Side-chain changes in a nanobody against a Cytophagia oxidoreductase

The target was an NAD(P)-dependent oxidoreductase from Cytophagia, possibly one domain of a larger protein. The site was built mostly from loops, with prolines and isoleucines offering nonpolar surface among several acidic side chains.

Target sequence: MKKNISIYGGGWVGAPLAFKLALAEFEVTVSASSAHKQAKHPNIKVVEFRAEPNMEKGLWDEMNQSEIQIWAIPPRRKKNSEEFYLQILQDWLSVLDEKIVKKIIFLSSTSIYQNVSDIVDEKSAIVETSLMAQAEQLIQASKIPSVTLRLGGLMGGDRFVAKYFSGRRNDGANCPVNYVHKDDVVALCTLTVEKINKGIYNIVAPIHPTKGEVGENDIEKRNMPAGTWDYSQPCLGGKIISGEKITKELKYQFKHPDPMEF

Starting nanobody (VHH): QVQLQESGGGLVQPGGSLRLSCAASGFTLSDYHVYWVRQAPGEGREWVSVITALEGSSYYADSVKGRFTIARDNVKNTLYLLMDSLKSDDTAVYYCAAREGVFWYGKPKSHWGQGTQVTVSS

Folding the sequences together gives this model.
Amino acid sequence: MKKNISIYGGGWVGAPLAFKLALAEFEVTVSASSAHKQAKHPNIKVVEFRAEPNMEKGLWDEMNQSEIQIWAIPPRRKKNSEEFYLQILQDWLSVLDEKIVKKIIFLSSTSIYQNVSDIVDEKSAIVETSLMAQAEQLIQASKIPSVTLRLGGLMGGDRFVAKYFSGRRNDGANCPVNYVHKDDVVALCTLTVEKINKGIYNIVAPIHPTKGEVGENDIEKRNMPAGTWDYSQPCLGGKIISGEKITKELKYQFKHPDPMEF
Amino acid sequence: QVQLQESGGGLVQPGGSLRLSCAASGFTLSDYHVYWVRQAPGEGREWVSVITALEGSSYYADSVKGRFTIARDNVKNTLYLLMDSLKSDDTAVYYCAAREGVFWYGKPKSHWGQGTQVTVSS
Repeated sequence: MKKNISIYGGGWVGAPLAFKLALAEFEVTVSASSAHKQAKHPNIKVVEFRAEPNMEKGLWDEMNQSEIQIWAIPPRRKKNSEEFYLQILQDWLSVLDEKIVKKIIFLSSTSIYQNVSDIVDEKSAIVETSLMAQAEQLIQASKIPSVTLRLGGLMGGDRFVAKYFSGRRNDGANCPVNYVHKDDVVALCTLTVEKINKGIYNIVAPIHPTKGEVGENDIEKRNMPAGTWDYSQPCLGGKIISGEKITKELKYQFKHPDPMEF
Repeated sequence: QVQLQESGGGLVQPGGSLRLSCAASGFTLSDYHVYWVRQAPGEGREWVSVITALEGSSYYADSVKGRFTIARDNVKNTLYLLMDSLKSDDTAVYYCAAREGVFWYGKPKSHWGQGTQVTVSS
């Protein structure tokens, strides 16, 4: 009997993740606000579902029956959305039955870490009051085993580096970036489904060029308007985040190890 | 004086093998991400392989995975690229490059070699 998987959020990561898991012969239910963006596959069921605070509990029923629950919904950037995000997570966790659900995979962010001029790993200090720290605390308090995947700055496809820096005044020219390509996030999430039962893991490319280097390179490559950069200031508090824990545990080789090549 | 010097290029038949060397002087390779990058005629530069500074892990482009091996000799301060099962598509100038893996103050240092020609032709 194949394990079944629910993916909350059929967006940038969730949609390709659902497809990759379906190709690996899992039965996948993926939530989306619109079904038209999800690739069709016999093993993928798309549920039109938008998580809102204080939803009627029966509305979770199409999603919460899978043995593996993957939360890929990012916080919204609108005002008041942070409190709603935590409430939605609490509501979701309240409707998971530990006799059915065997594992939670939660997509978090490396923005949780304090800004220090140091190599940062999963044992390093976090900003405890941040939204993502509070979200992780809710997940880790669950009786269901959980894996927390702290993603670096997510890139790939139409989220290319130049998009964020072209034609602008840009801070932190000498600061290292902590980016990760979508292909590697999807691959590592897929491996996590089968091979990791619990823990906290960074997912970040192993090479950390400066923001100025990667920004200027991608802008030039795409023939886009130049950005303005100040290289005269050192980077203070510019962390270099290590993704070594997950790559050693899974013996994983990044497809896109260097953001200069994204 | 900081220098990277490639050697070991040449003409080889398809299916053949070559070993490229990159001797570093004036800095320690193990402190850097160290790369092989290639450029075919009329093409842009294509990364080939890297050994990371922090993790010491090796990574390969899909086009060479399983055929090429990157290695570093810390005693000789030399980077190698062992190329097996060469194809005509592998014809290019191969460059060695190094970039600081950990930097806290100022811009990270970067060094490039002059390149060595590899030609795969029947």

All the structures and effects on binding described here were computed, and none was measured at the bench. Numbering is sequential along each chain and follows no antibody scheme. Mutations always refer to the binder, and the starting nanobody served as the first working design.

The first design carried L54M, in a CDR2 leucine that rested against the target's Ile119. According to the structural model, binding was about the same, and the working design was kept. The methionine found no steady partner, which suggests that the Ile119 contact contributed little.

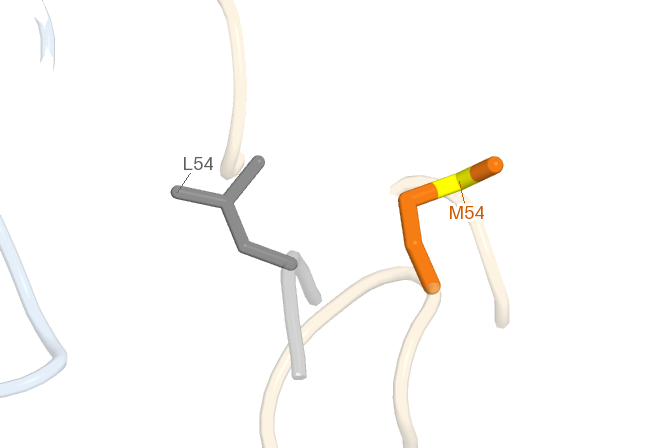
L54M with the old binder laid onto the new pose, the old side chain gray and the new orange; target residues, blue in close-ups, are too distant to appear here. The close-ups each come from a single predicted structure, whose polar contacts are dashed; some don't hold up in repeat predictions, and the text doesn't count them.

The next design paired E55R and Y59W in CDR2. Glu55 had hydrogen-bonded to the backbone of the target's Glu244, while Tyr59 lay against target residues Pro206, Gln253, Phe254 and Pro257. This variant was predicted to bind far worse and was dropped. It could not be placed reliably on the target. An indole may have been too large for the tyrosine's niche, though the arginine could also have been responsible.

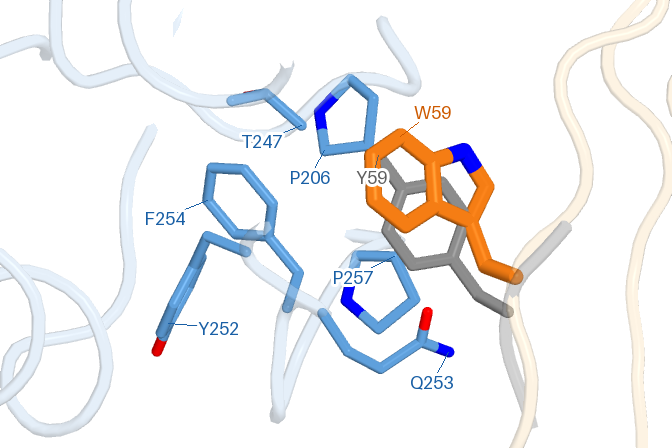
Y59W among target residues including Pro206, Gln253, Phe254 and Pro257.

F103N replaced a CDR3 phenylalanine that sat on the target's Pro176 and Thr210. For this binder, the mutation helped predicted binding, and it entered the working design. Asn103 only grazed the target's Asn174, but neighbouring Trp104 gained hydrogen bonds to the target backbone at Cys235 and Gly238. Removing the ring probably let CDR3 settle better, outweighing packing lost by the binder's Tyr35 and Thr52.

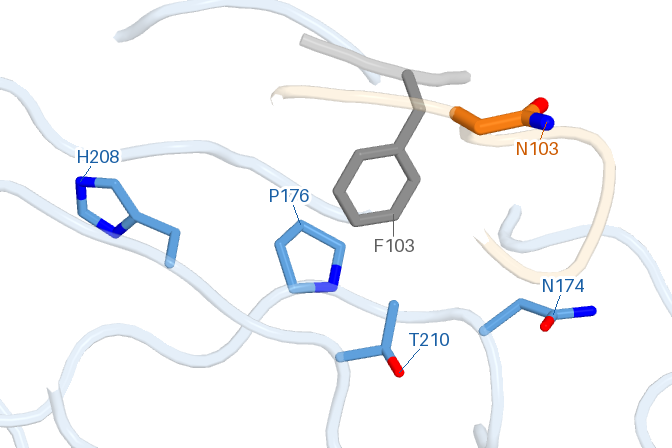
F103N beside the target's Asn174, Pro176, His208 and Thr210.

R99S and N103L came next, changing the CDR3 arginine that formed a salt bridge with the target's Asp258, along with the lightly engaged Asn103. Predicted affinity fell sharply, and neither was kept. No dependable pose emerged. Serine cannot replace that charge pair, which is a plausible cause, but a hydrophobic side chain at 103 may also have undone the previous gain.

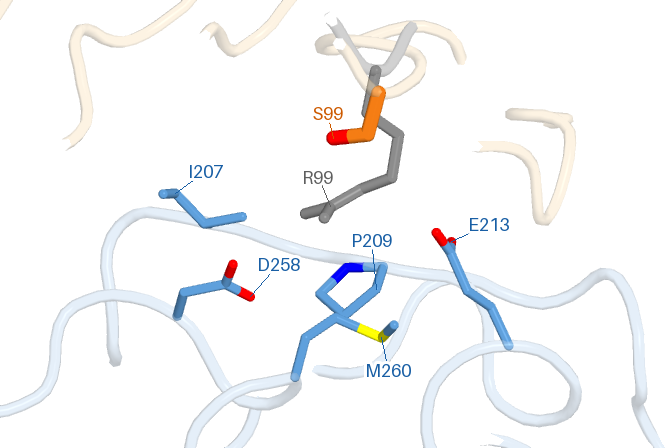
R99S with the target's Ile207, Pro209, Glu213, Asp258 and Met260.

Another design combined Y35R in CDR1 with T52M in CDR2. Tyr35 had hydrogen-bonded to the target's Asp258, and Thr52 had touched its Ile207. The model indicated much weaker binding, so the working design stood. Yet Arg35 formed salt bridges to the target's Asp258 and Glu261, and Met52 covered its Pro206 and Ile207. These attractive contacts do not explain the result.

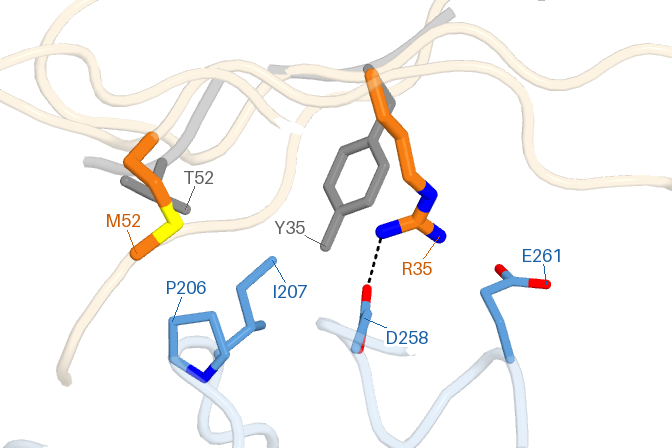
Y35R and T52M facing the target's Pro206, Ile207, Asp258 and Glu261.

T52W and W104M altered the same threonine and the CDR3 tryptophan, which spread across the target's Ser117, Asp118, Pro176, Gly238 and Ile240 besides making its backbone hydrogen bonds. The variant came out far worse in predicted binding and was discarded. Its pose was uncertain. Methionine lacks the indole's flat face and NH donor, and tryptophan at 52 may have been too bulky, so either could have done the damage.

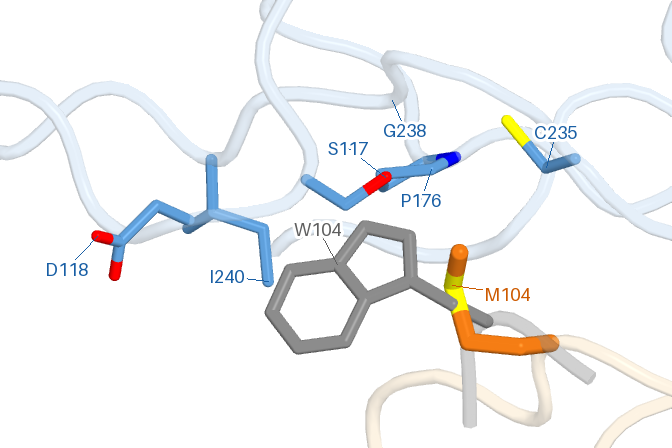
W104M with the target's Ser117, Asp118, Pro176, Cys235, Gly238 and Ile240.

H33W and E55K changed a CDR1 histidine lying on the target's Ile207 and the glutamate close to its like-charged Glu244. The pair severely hindered modelled binding and was left behind. No trustworthy arrangement was found. Reversing the charge looked sensible electrostatically, so either position 55 disfavoured a long cation or the larger ring at 33 overwhelmed any benefit.

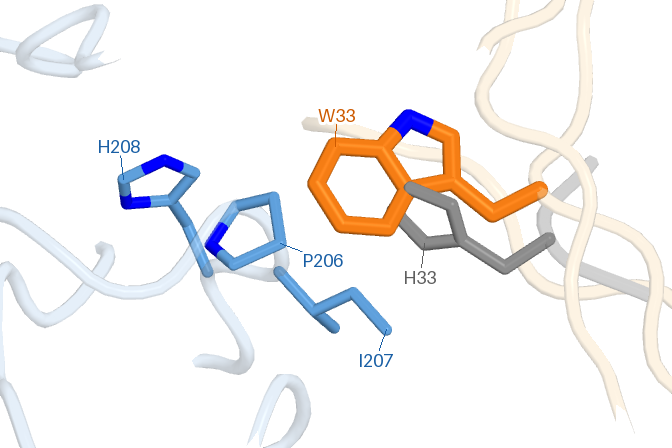
H33W next to the target's Pro206, Ile207 and His208.

K107I was tested alone. This CDR3 lysine lay along the target's Tyr231, with its backbone hydrogen-bonded to the target's Asn174. Expected affinity was greatly reduced, and the lysine stayed. The variant had no well-defined pose, perhaps because a beta-branched residue disturbed the backbone geometry, or because the positive charge mattered near the target's Glu216.

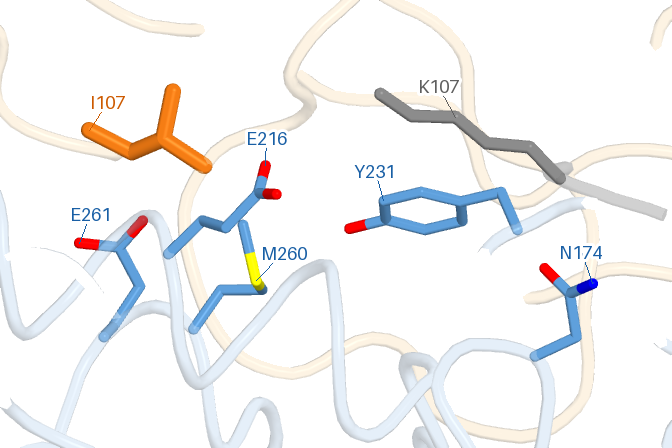
K107I laid onto the earlier design's pose, near target residues including Asn174, Glu216 and Tyr231.

S58F and Y105D changed peripheral residues: Ser58 in CDR2 brushed the target's Gln253, and Tyr105 in CDR3 its Pro234. In the model, binding decreased, and both were set aside. Phe58 made a backbone hydrogen bond to Gln253, while Asp105 remained marginal. An added carboxylate may have suited this acidic site poorly, but the contacts offer no clear cause.

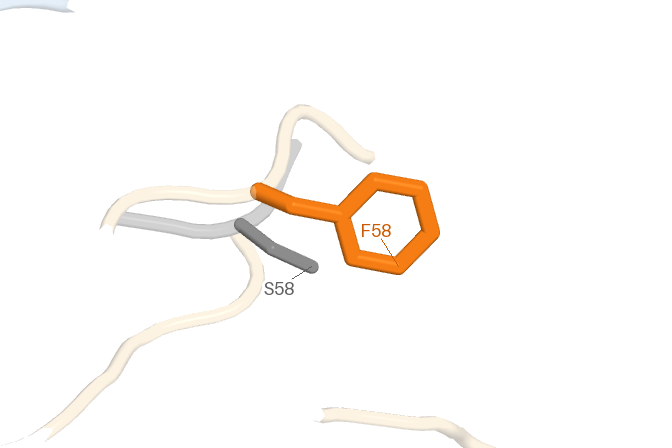
S58F, with no target residue near enough to be drawn.

H33Q and G106R followed, replacing the histidine on the target's Ile207 and a CDR3 glycine just within reach of its Asn174. This variant was predicted to bind better and became the working design. Gln33 still met Ile207, and Arg106 only skimmed the target's Asn174 and Tyr231. Elsewhere, the binder's Arg99 and Val102 gained packing on the target's Met260 and Pro176, respectively. Closer seating of CDR3 or the extra positive charge may have helped, though neither mutation can be credited alone.

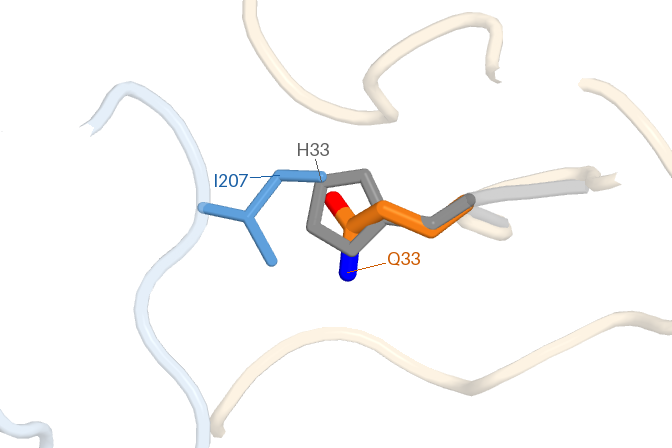
H33Q beside the target's Ile207.

E55T and V102M changed the glutamate, now hydrogen-bonded to the target's Ser242 beside Glu244, and the valine on its Pro176. Computed affinity was reduced, and the pair was not retained. Thr55 still touched Glu244 but lacked the hydrogen bond, and Met102 reached the target's Ile119 and Ile240 instead of Pro176. Those losses may have outweighed any relief of charge repulsion.

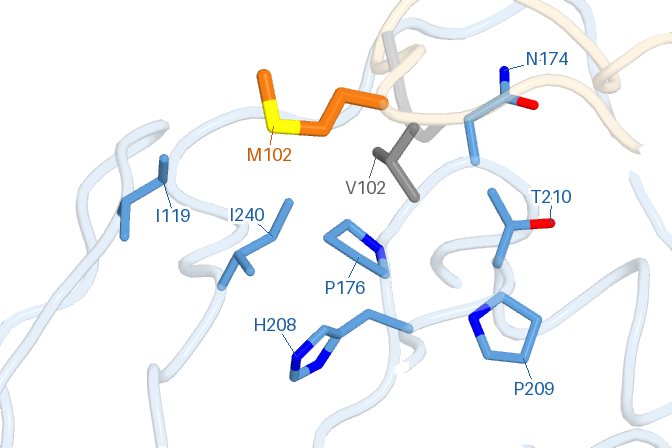
V102M among target residues including Ile119, Pro176 and Ile240.

Y59L and R106Q replaced the tyrosine set against the target's Pro206, Gln253, Phe254 and Pro257, and the arginine at the interface edge. Together they strongly hindered predicted binding, and the working design was unchanged. The complex could not be modelled with confidence. Leucine probably covered the proline-lined patch less well than a flat ring, although the lost charge at 106 may have contributed.

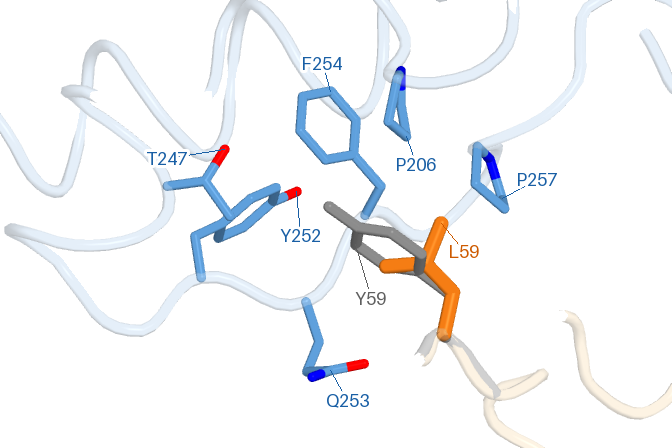
Y59L laid onto the earlier design's pose, with target residues including Pro206, Gln253, Phe254 and Pro257.

V102I and Y105W enlarged CDR3 residues resting on the target's Pro176 and Pro234, respectively. Predicted affinity dropped steeply, so neither went forward. Ile102 added contacts with the target's His208, Pro209 and Ile240, and the Trp105 backbone bonded to its Asn174, while the binder's Arg99 left the target's Met260. The extra bulk may have shifted the loop, but the contacts hardly account for so large a loss.

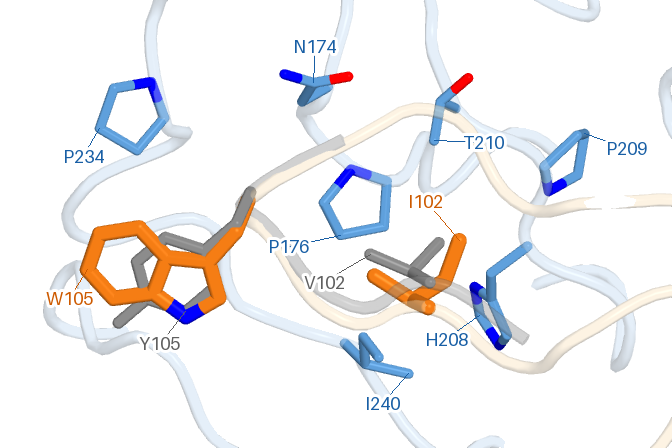
V102I and Y105W with target residues including Asn174, Pro176, Pro234 and Ile240.

K107P returned to the lysine, which by now had a salt bridge to the target's Glu216 as well as its Asn174 and Tyr231 contacts. According to the model, binding decreased greatly, and the lysine was again retained. Pro107 merely leaned on Asn174. Proline has no backbone NH, and like isoleucine it lacks lysine's reach and charge, so both results point to a need for a long, basic side chain.

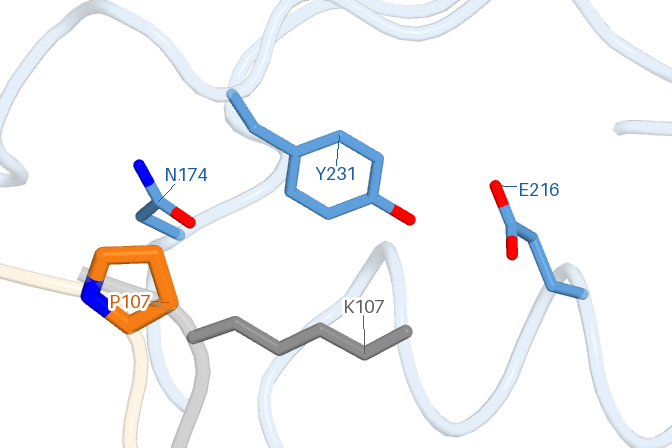
K107P with the target's Asn174, Glu216 and Tyr231.

P108Y replaced the adjacent proline, which sat against the target's Thr210 and Glu213. The prediction for this variant was weaker binding, and it was dropped. Tyr108 kept both partners and added hydrogen bonds to the target's His208 and Glu213, but the binder's Val102 moved off the target's Pro176 and its Leu54 off Ile119. Proline's rigidity was probably worth more than the new bonds.

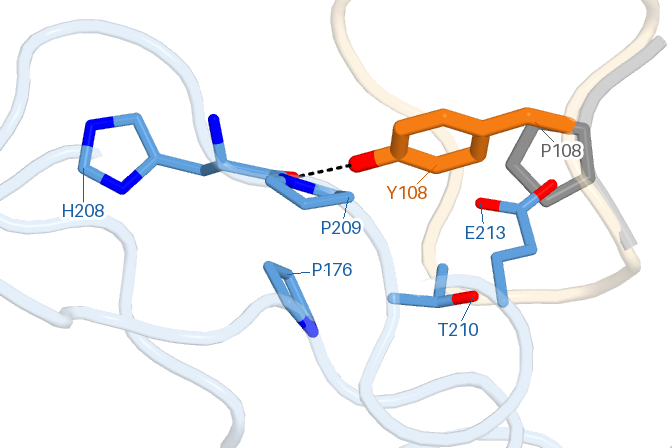
P108Y with the target's Pro176, His208, Pro209, Thr210 and Glu213.

Q33N and Y105K shortened the glutamine on the target's Ile207 and replaced the tyrosine on its Pro234. For this binder, the pair helped predicted binding and was adopted. Asn33 made only glancing contact with Ile207, while Lys105 gave up Pro234 and hydrogen-bonded through its backbone to the target's Asn174. Trp105 had made that bond in a much poorer design, so added positive charge or reduced bulk at either position seems a likelier explanation.

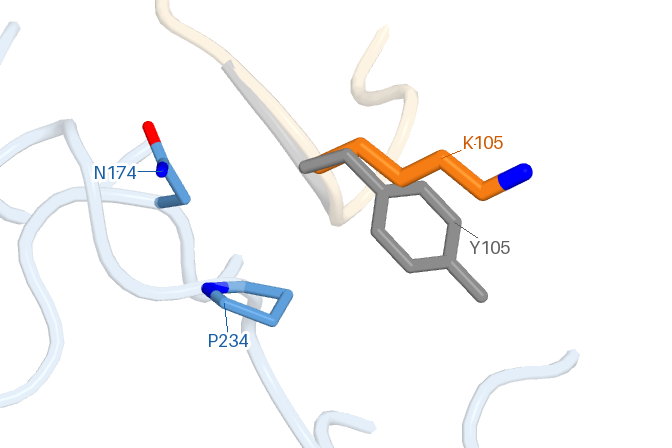
Y105K near the target's Asn174 and Pro234.

That design was the best of the series. It differed from the start by H33N, F103N, Y105K and G106R, and was predicted to bind far better, with a confidently modelled interface.

Its sequence: QVQLQESGGGLVQPGGSLRLSCAASGFTLSDYNVYWVRQAPGEGREWVSVITALEGSSYYADSVKGRFTIARDNVKNTLYLLMDSLKSDDTAVYYCAAREGVNWKRKPKSHWGQGTQVTVSS

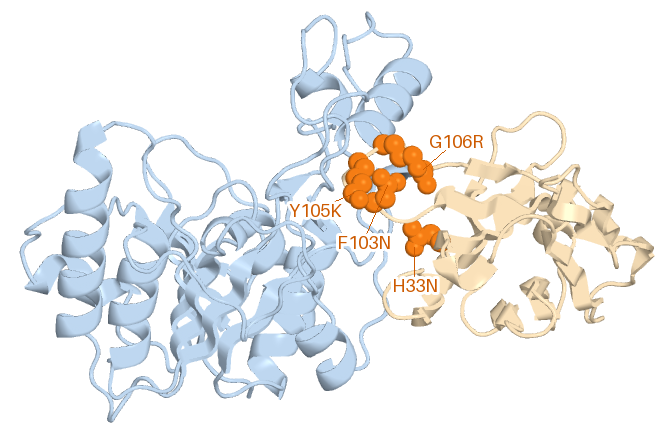
The whole final complex, with the target pale blue, the binder pale orange and side chains that differ from the start as orange spheres.

Taken together, the predictions favoured a binder with Tyr59 on the target's Pro206 and Pro257 patch, Tyr35 and Arg99 engaging its Asp258, and Trp104 spanning its Ser117 and Ile240 while bonding to nearby backbone. Most of that evidence came from paired mutations. Single mutations supported a long cation at binder position 107, facing the target's Glu216 and Tyr231, proline over tyrosine at 108, and a small polar residue over phenylalanine at 103. The binder's Trp47 and Val50 supplied further packing but were never varied, and position 54 tolerated methionine.

Around that core, the predictions favoured compact side chains at binder positions 33 and 52 beside the target's Ile207, valine at 102 on its Pro176, glutamate left at 55, and basic residues at 105 and 106. They argued against adding bulk over Ile207 or Pro176, removing positive charge from CDR3, and assuming that extra contacts alone make a better design.